Mutating a nanobody against a sponge CARD protein

The starting design was a 115-residue nanobody (VHH), sitting against a mostly helical surface of a CARD domain-containing protein from Amphimedon queenslandica. The structures and the effects of every mutation were computed, not measured. Numbering runs sequentially along each chain rather than following an antibody scheme.

Target sequence (possibly one domain of the protein): NPKDILRTHSDKLVHAISVNLYNVTDALYAKELIPQQTKDEVHVQGVADNKKASNLVYVLEGQLESSLNPEQYLIDICHVLINQQHRTLTDIATSILHQLGECVCVYIISDQYSHYISIH

Starting nanobody: QVQLQESGGGLVQAGGSLRLSCAVSGITVSTAIMYWYRQAPGKQRELVAIIYPDGDKAYADSAKGRFTISRDNTKNTVYLQMDNLKPEDTAVYYCNAYRRSRTYWGQGTQVTVSS

Here is the predicted structure of the unmutated complex.
């Protein structure tokens, strides 16, 4: 169940997203996975990043719940997270994809190890 | 069934004040993220202020120190107090709500600030 899978990881997602908040939010918006007010919200001041991340995850859960194809929506989210090339986000996203039975290929560059995972 | 109705706009001289109201029906404002947006002629709609369900508030740089968002849960109404208004604040101001997976917009209220 995609909703249950996402909820299982929500606390870890909040913490991991808060470290790369702006890039994750902008990437999700570019893929039309969140509404504009959620994107606008992260760029205003006066709210801590962990609260903004918590609100973002809340939006993702709601959008998933109302999606016509929840499995694909969750896959699309995971691809955005993996593309951030951040180890913690990648670990969470690959765990979600494993629970969905999806194949995962991950590549981490720069000061970290290049990593390639393929699952059938 | 969800309705957001803005009021309180009008013509005001620079340096003046206005209070906008957004009367909400169909959802409880304390359970939604409530926003004020504005759109000036020829410009994109921009976020002005936010009030979260827990009462935390946030402001765009252009509004900080001059605008205050607030909420009256007993009247199910959100307010935007606008002080020290400038001609560049001239815009249509929109109330917006996000609750769960749904987005709701008001029809807007015109604010015109003359020099």
């Amino acid at each position: 169940n995609p909703k249950d899978i996402l909820r299982t990881h929500s606390d870890k997602l909040v913490h991991a997203i808060s470290v790369n908040l702006y890039n994750v939010t902008d990437a999700l918006y570019a893929k039309e996975l969140i509404p504009q007010q959620t994107k606008d919200e992260v760029h205003v001041q006066g709210v801590a990043d962990n609260k903004k991340a918590s609100n973002l995850v809340y939006v993702l859960e709601g959008q998933l719940e109302s999606s016509l194809n929840p499995e694909q929506y969750l896959i699309d989210i995971c691809h955005v997270l993996i593309n951030q090339q951040h180890r913690t986000l990648t670990d969470i996203a690959t765990s979600i994809l494993h629970q969905l039975g999806e194949c995962v290929c991950v590549y981490i560059i720069s000061d970290q190890y290049s990593h390639y995972i393929s699952i059938h | 069934q969800v309705q957001l109705q803005e009021s309180g706009g009008g013509l005001v001289q620079a340096g003046g004040s206005l209070r906008l109201s957004c009367a909400v029906s169909g959802i409880t404002v304390s359970t939604a993220i409530m926003y004020w947006y504005r759109q000036a002629p020829g410009k994109q709609r921009e976020l002005v202020a936010i009030i979260y369900p827990d009462g935390d508030k946030a402001y765009a740089d252009s509004a900080k120190g001059r605008f205050t968002i607030s909420r009256d849960n007993t009247k199910n109404t959100v307010y935007l107090q606008m002080d020290n208004l400038k001609p560049e604040d001239t815009a249509v101001y929109y109330c917006n709500a996000y609750r769960r997976s749904r987005t709701y917009w008001g029809q807007g209220t015109q604010v015109t600030v003359s020099s």

The binder's Y35, in CDR1, lay against target Q37 and hydrogen-bonded to E41. In the framework, Y37 hydrogen-bonded to target D40, and L47 rested on D40 and V44. CDR2 covered target E41 with I50 and Y52, while its D54 and D56 formed salt bridges with target K51. In CDR3, N96 and T103 hydrogen-bonded to target Q37, and Y98 lay across target P35 and V59 with a hydrogen bond to Q63. This was the first working design, meaning the best so far, from which each mutant was made and against which it was judged.

1. With Y35->F and D56->N, engagement with the target was predicted to be severely impaired. The mutant could not be placed reliably. Phenylalanine lacks the hydroxyl that bonded to target E41, and asparagine lacks the charge that paired with target K51. Either loss could have mattered, and the working design stayed as it was.

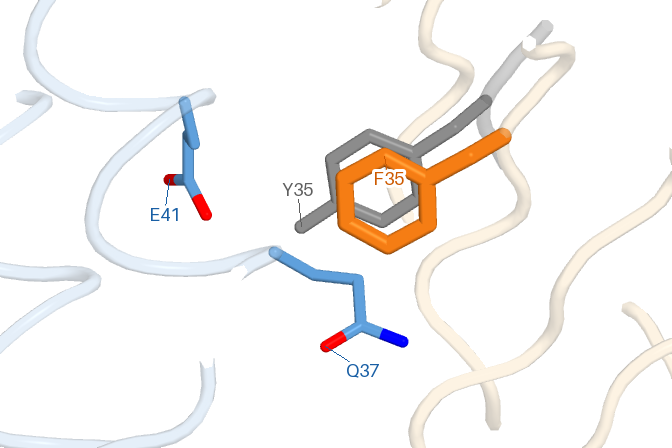
Binder Y35->F beside target Q37 and E41, with the old side chain in gray, the new one in orange and target residues in blue. The close-ups each come from a single predicted structure, whose polar contacts are dashed; a bond that most other predictions lack is treated as absent in the text.

2. For D56->E in CDR2, predicted affinity was about flat. The longer acid only grazed target G46, V47 and K51 and no longer made the salt bridge, while binder Y52 lost its hold on target E41. The contacts do not explain why these losses cost so little. D56 was retained.

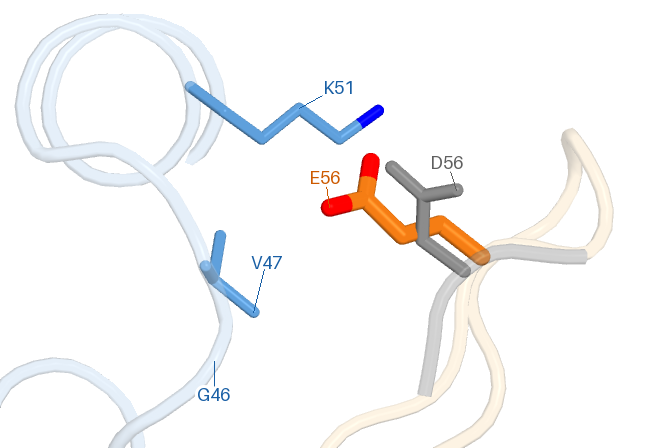
Binder D56->E with target G46, V47 and K51.

3. Following A97->N in CDR3, the nanobody was predicted to bind more weakly. Both side chains hardly reached target Q37. Some contacts even appeared elsewhere, including a hydrogen bond from the binder's T31 backbone to target Y58, so the interface offered no clear explanation. Asparagine may have suited the base of the loop less well, and A97 stayed.

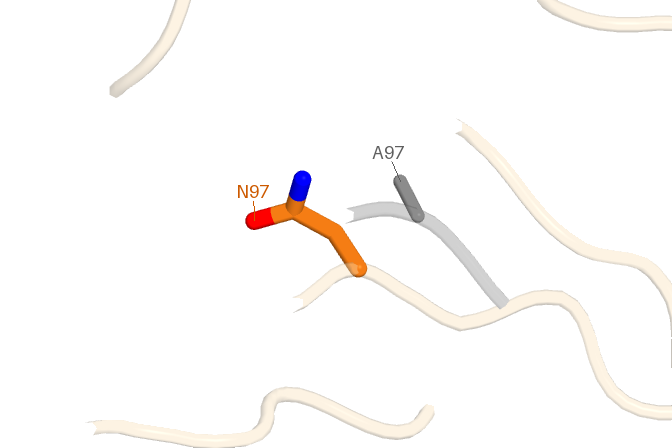
Binder A97->N, with no target residue close enough to be drawn.

4. With T31->S in CDR1, modelled engagement was essentially preserved. Threonine had no consistent contact, and serine only brushed target Y58. Removing a methyl group at the edge of the interface apparently mattered little, and the mutation was not carried forward.

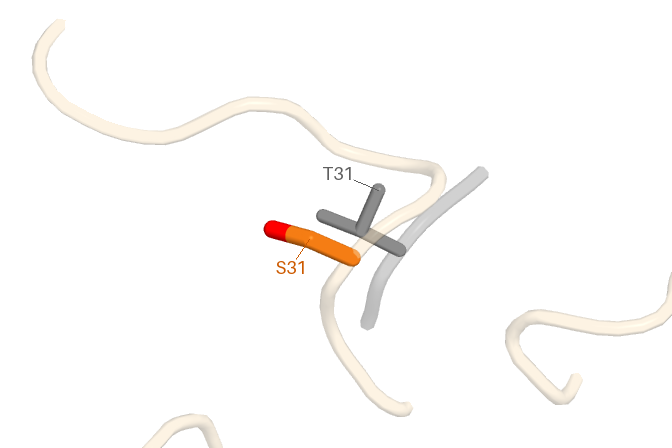
Binder T31->S, with no target residue near enough to show.

5. The CDR1 mutation I33->L sent predicted affinity up. Isoleucine had grazed target E41, whereas leucine grazed N55. The larger changes were elsewhere: binder I50 settled on target V44, A58 settled on V47, and the Y59 backbone hydrogen-bonded to the backbone of target Q45. Binder Y35 lost its bond to E41. Moving the side-chain branch probably let CDR2 seat better against the target's V44 to V47 loop. This became the working design.

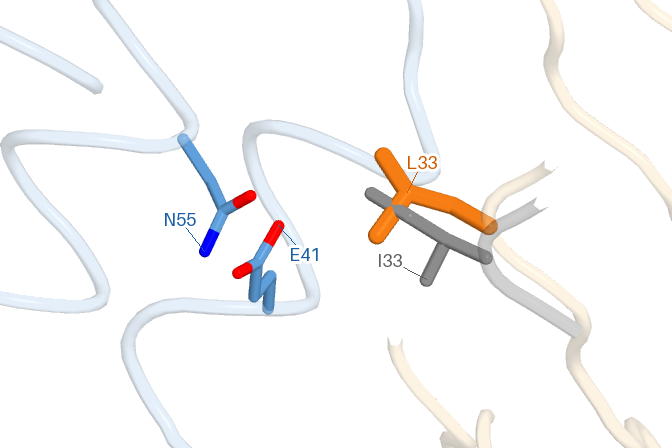
Binder I33->L with target E41 and N55.

6. After Y35->F, this time alone, binding was predicted to be weaker. The ring still lay on target Q37, but binder Y52 came off N55, A58 came off V47, and the backbone bond from Y59 to target Q45 disappeared. Y35 had already lost its bond to E41, so that bond could not account for the drop. The hydroxyl may have helped position the binder less directly. Tyrosine was kept.

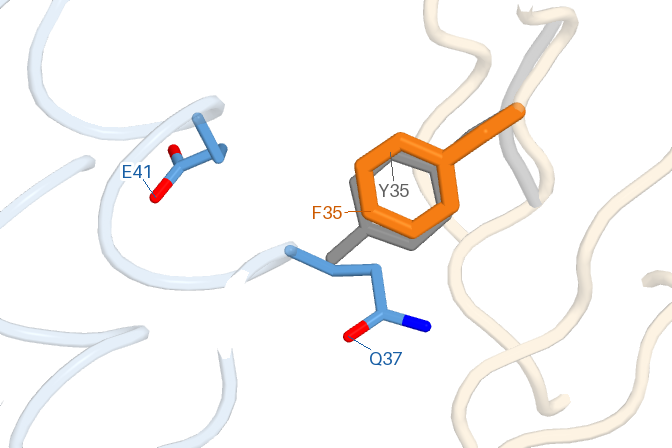
Binder Y35->F with target Q37 and E41.

7. With A58->G in CDR2, engagement was predicted to be enhanced. Alanine had pressed on target V44 and V47, while glycine only lightly touched those residues and Q45. A salt bridge between binder R100 and target E65 also went. Fewer contacts do not readily explain a gain, though dropping the methyl may have eased the backbone's fit against the target loop. G58 joined L33 in the working design.

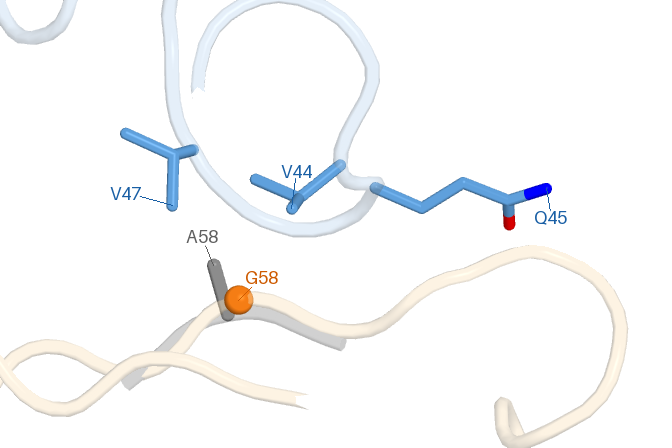
Binder A58->G with target V44, Q45 and V47.

8. For Y35->R, predicted affinity fell sharply, and no dependable binding pose emerged. Arginine might look like a natural partner for nearby target E41, but it replaced a flat ring on Q37 with a long, flexible, charged chain. This position seemed to need tyrosine's shape more than a complementary charge, and Y35 remained.

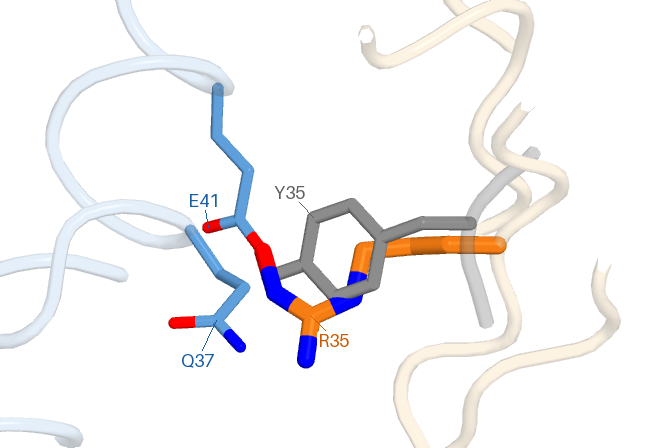
Binder Y35->R with target Q37 and E41.

9. Following Y35->Q and S101->Q, the nanobody was predicted to bind far more weakly, with no trustworthy placement. The first mutation removed the ring from target Q37. The second enlarged a CDR3 serine that had touched target Q63 and hydrogen-bonded to S66. The earlier results made position 35 the likelier cause, but the effects were not separated. Neither mutation was kept.

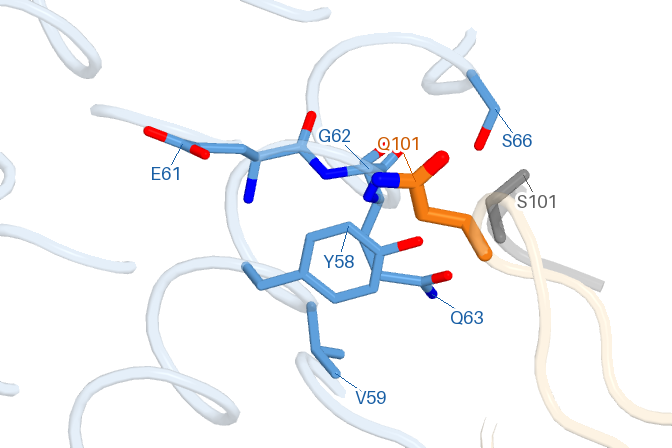
Binder S101->Q, with the mutant laid onto the earlier design's pose, near target Y58, V59, E61, G62, Q63 and S66.

10. With P53->M in CDR2 and R99->H in CDR3, modelled engagement improved. Proline had made no lasting contact, but methionine reached target Y58, whose aromatic ring is a good surface for a flexible, nonpolar side chain. Neither arginine nor histidine at 99 held a steady contact. The methionine offered a plausible explanation, although neither mutation was tested alone. Both entered the working design.

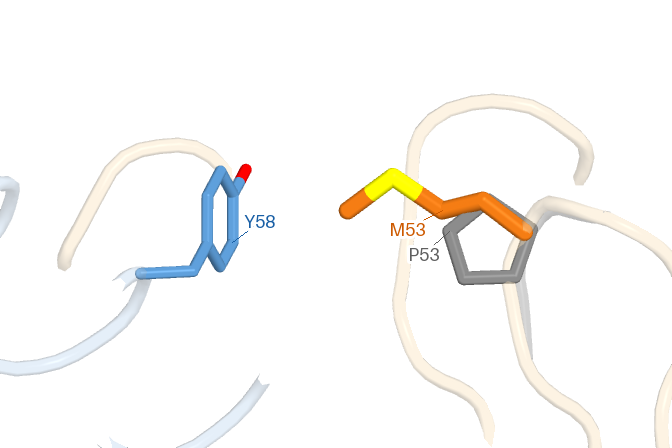
Binder P53->M with target Y58.

11. The mutation S101->A left predicted affinity roughly level. In this working design, the serine rested on target G62 without its earlier hydrogen bond to S66. Alanine lay against both G62 and Q63, suggesting that a small side chain was enough here, with or without a hydroxyl. S101 stayed.

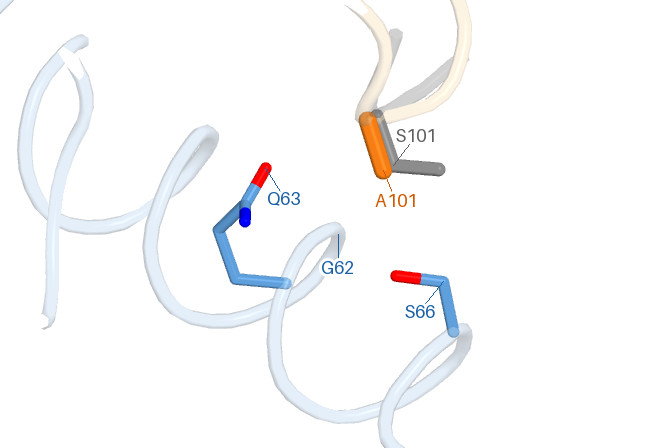
Binder S101->A with target G62, Q63 and S66.

12. After Y59->I and Y98->P, binding was predicted to be much weaker, and the pose was too uncertain to read. Binder Y59, in CDR2, had bonded to target Q45 through its backbone, which isoleucine could in principle also do. Proline at 98 removed the ring covering target P35 and V59 and the bond to Q63, and it would constrain CDR3. That made it the stronger suspect, though an unproven one. The pair was discarded.

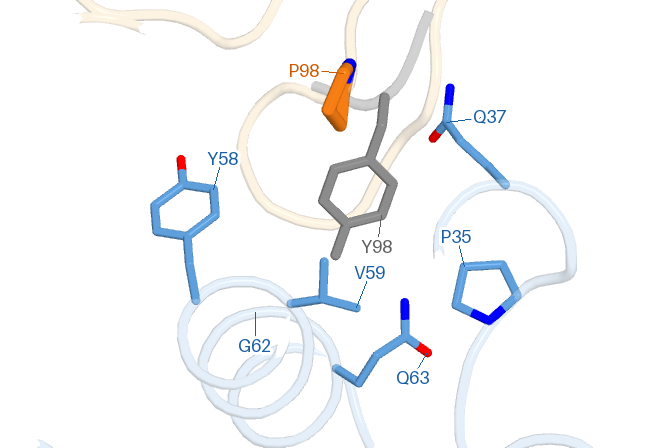
Binder Y98->P with target P35, Q37, Y58, V59, G62 and Q63.

13. With Y35->G and Y98->F, engagement was expected to be badly impaired. Glycine gave up the packing on target Q37. Phenylalanine kept V59 and picked up target Y58, but lost P35 and the hydrogen bond to Q63. The binder's Y37 also left target D40, so the disruption appeared to spread into the framework. Neither mutation could be blamed alone, and both tyrosines were retained.

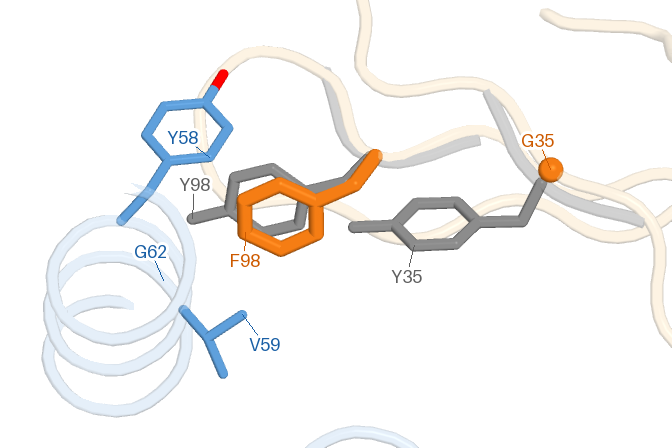
Binder Y98->F and Y35->G, with the old binder laid onto the new pose, near target Y58, V59 and G62.

14. For L33->I and Y98->R, predicted affinity dropped steeply. Residue 33 traded target N55 for Y58. The arginine kept V59, hydrogen-bonded to target Q37 and T38, and formed a salt bridge with E41, but abandoned P35 and Q63. Binder Y37 and L47 both lost target D40. The new polar contacts evidently did not make up for a shifted interface, although reversing the favorable I33->L may also have contributed. The working design was unchanged.

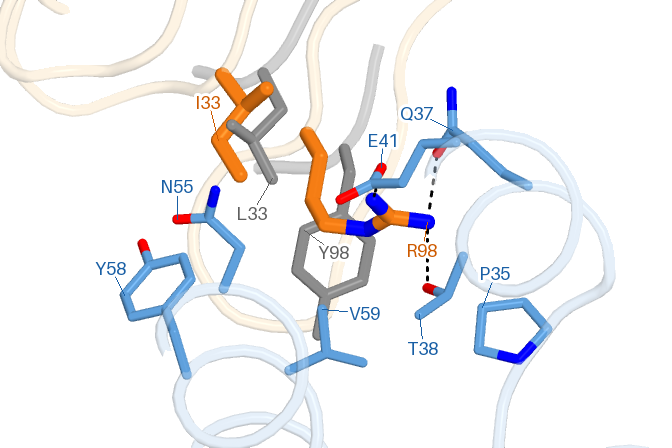
Binder Y98->R and L33->I with target P35, Q37, T38, E41, N55, Y58 and V59.

15. Following G58->T and Y98->W, the nanobody was predicted to bind much more weakly and had no convincing pose. Threonine added a branched side chain beside target V44 and V47, where even alanine had fared worse than glycine. Tryptophan put a larger ring, without the hydroxyl, where tyrosine had met target P35, V59 and Q63. Crowding at either site was possible, and neither mutation was adopted.

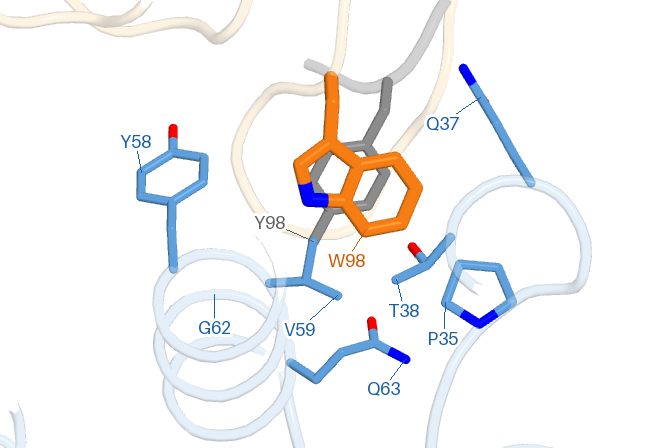
Binder Y98->W with target P35, Q37, T38, Y58, V59, G62 and Q63.

16. With G58->D, modelled engagement was impaired. Aspartate made more local contact than glycine, lying against target V44, G46 and V47 and hydrogen-bonding to the V47 backbone. Binder Y98 also gained a bond to the backbone of target V59. However, binder L33 lost N55, I50 lost V44, and Y52 lost its hydrogen bond to E41. Filling this space seemed to displace useful neighbors, so G58 stayed.

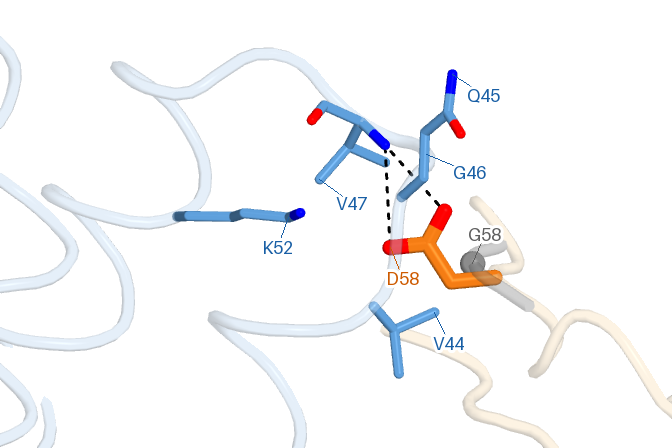
Binder G58->D with target V44, Q45, G46, V47 and K52.

17. For Y59->W, predicted affinity barely moved. Tryptophan preserved the backbone hydrogen bond to target Q45 and added packing on Q45 and G46. The extra contact brought no clear benefit, consistent with this position working mainly through its backbone. Y59 was retained.

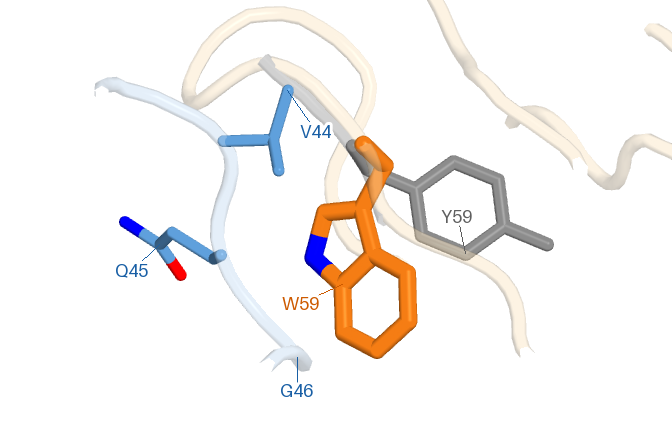
Binder Y59->W with target V44, Q45 and G46.

The best design overall was mutant 10, carrying I33->L, P53->M, A58->G and R99->H. It was predicted to bind far better than the starting nanobody, with a confidently modelled interface.

Final nanobody: QVQLQESGGGLVQAGGSLRLSCAVSGITVSTALMYWYRQAPGKQRELVAIIYMDGDKGYADSAKGRFTISRDNTKNTVYLQMDNLKPEDTAVYYCNAYHRSRTYWGQGTQVTVSS

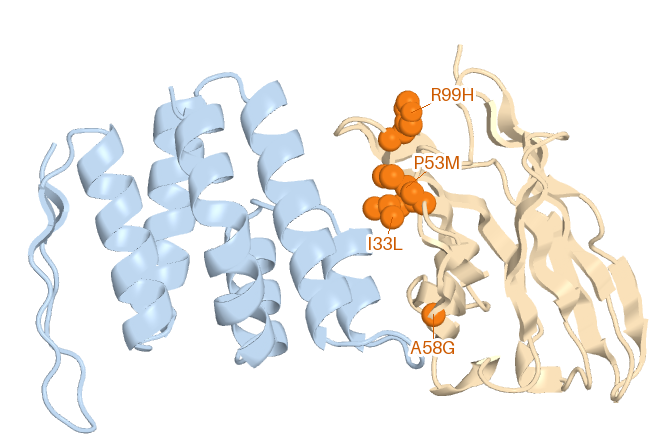
The whole final complex, with the target in pale blue, the binder in pale orange and the side chains that differ from the start as orange spheres.

For this target, the predictions favored an interface built around tyrosines. Binder Y35 on target Q37 had the clearest support, since even phenylalanine fared worse. Y98 across target P35, V59 and Q63 also looked worth keeping, although it was only ever changed alongside another residue. Binder Y37 and L47 on target D40, I50 and Y52 on E41, and the acidic D54 and D56 beside K51 completed the core. Of these, only D56 was mutated, and it tolerated glutamate.

Around that core, the predictions favored leucine at 33, glycine at 58, and methionine at 53 against target Y58, with that last gain seen only together with H99. Position 59 accepted either tyrosine or tryptophan while its backbone bonded to target Q45, and 31 and 101 tolerated small swaps. They argued against replacing Y35 or Y98, adding a side chain at 58, putting asparagine at 97, or gaining new polar contacts at the cost of the established packing.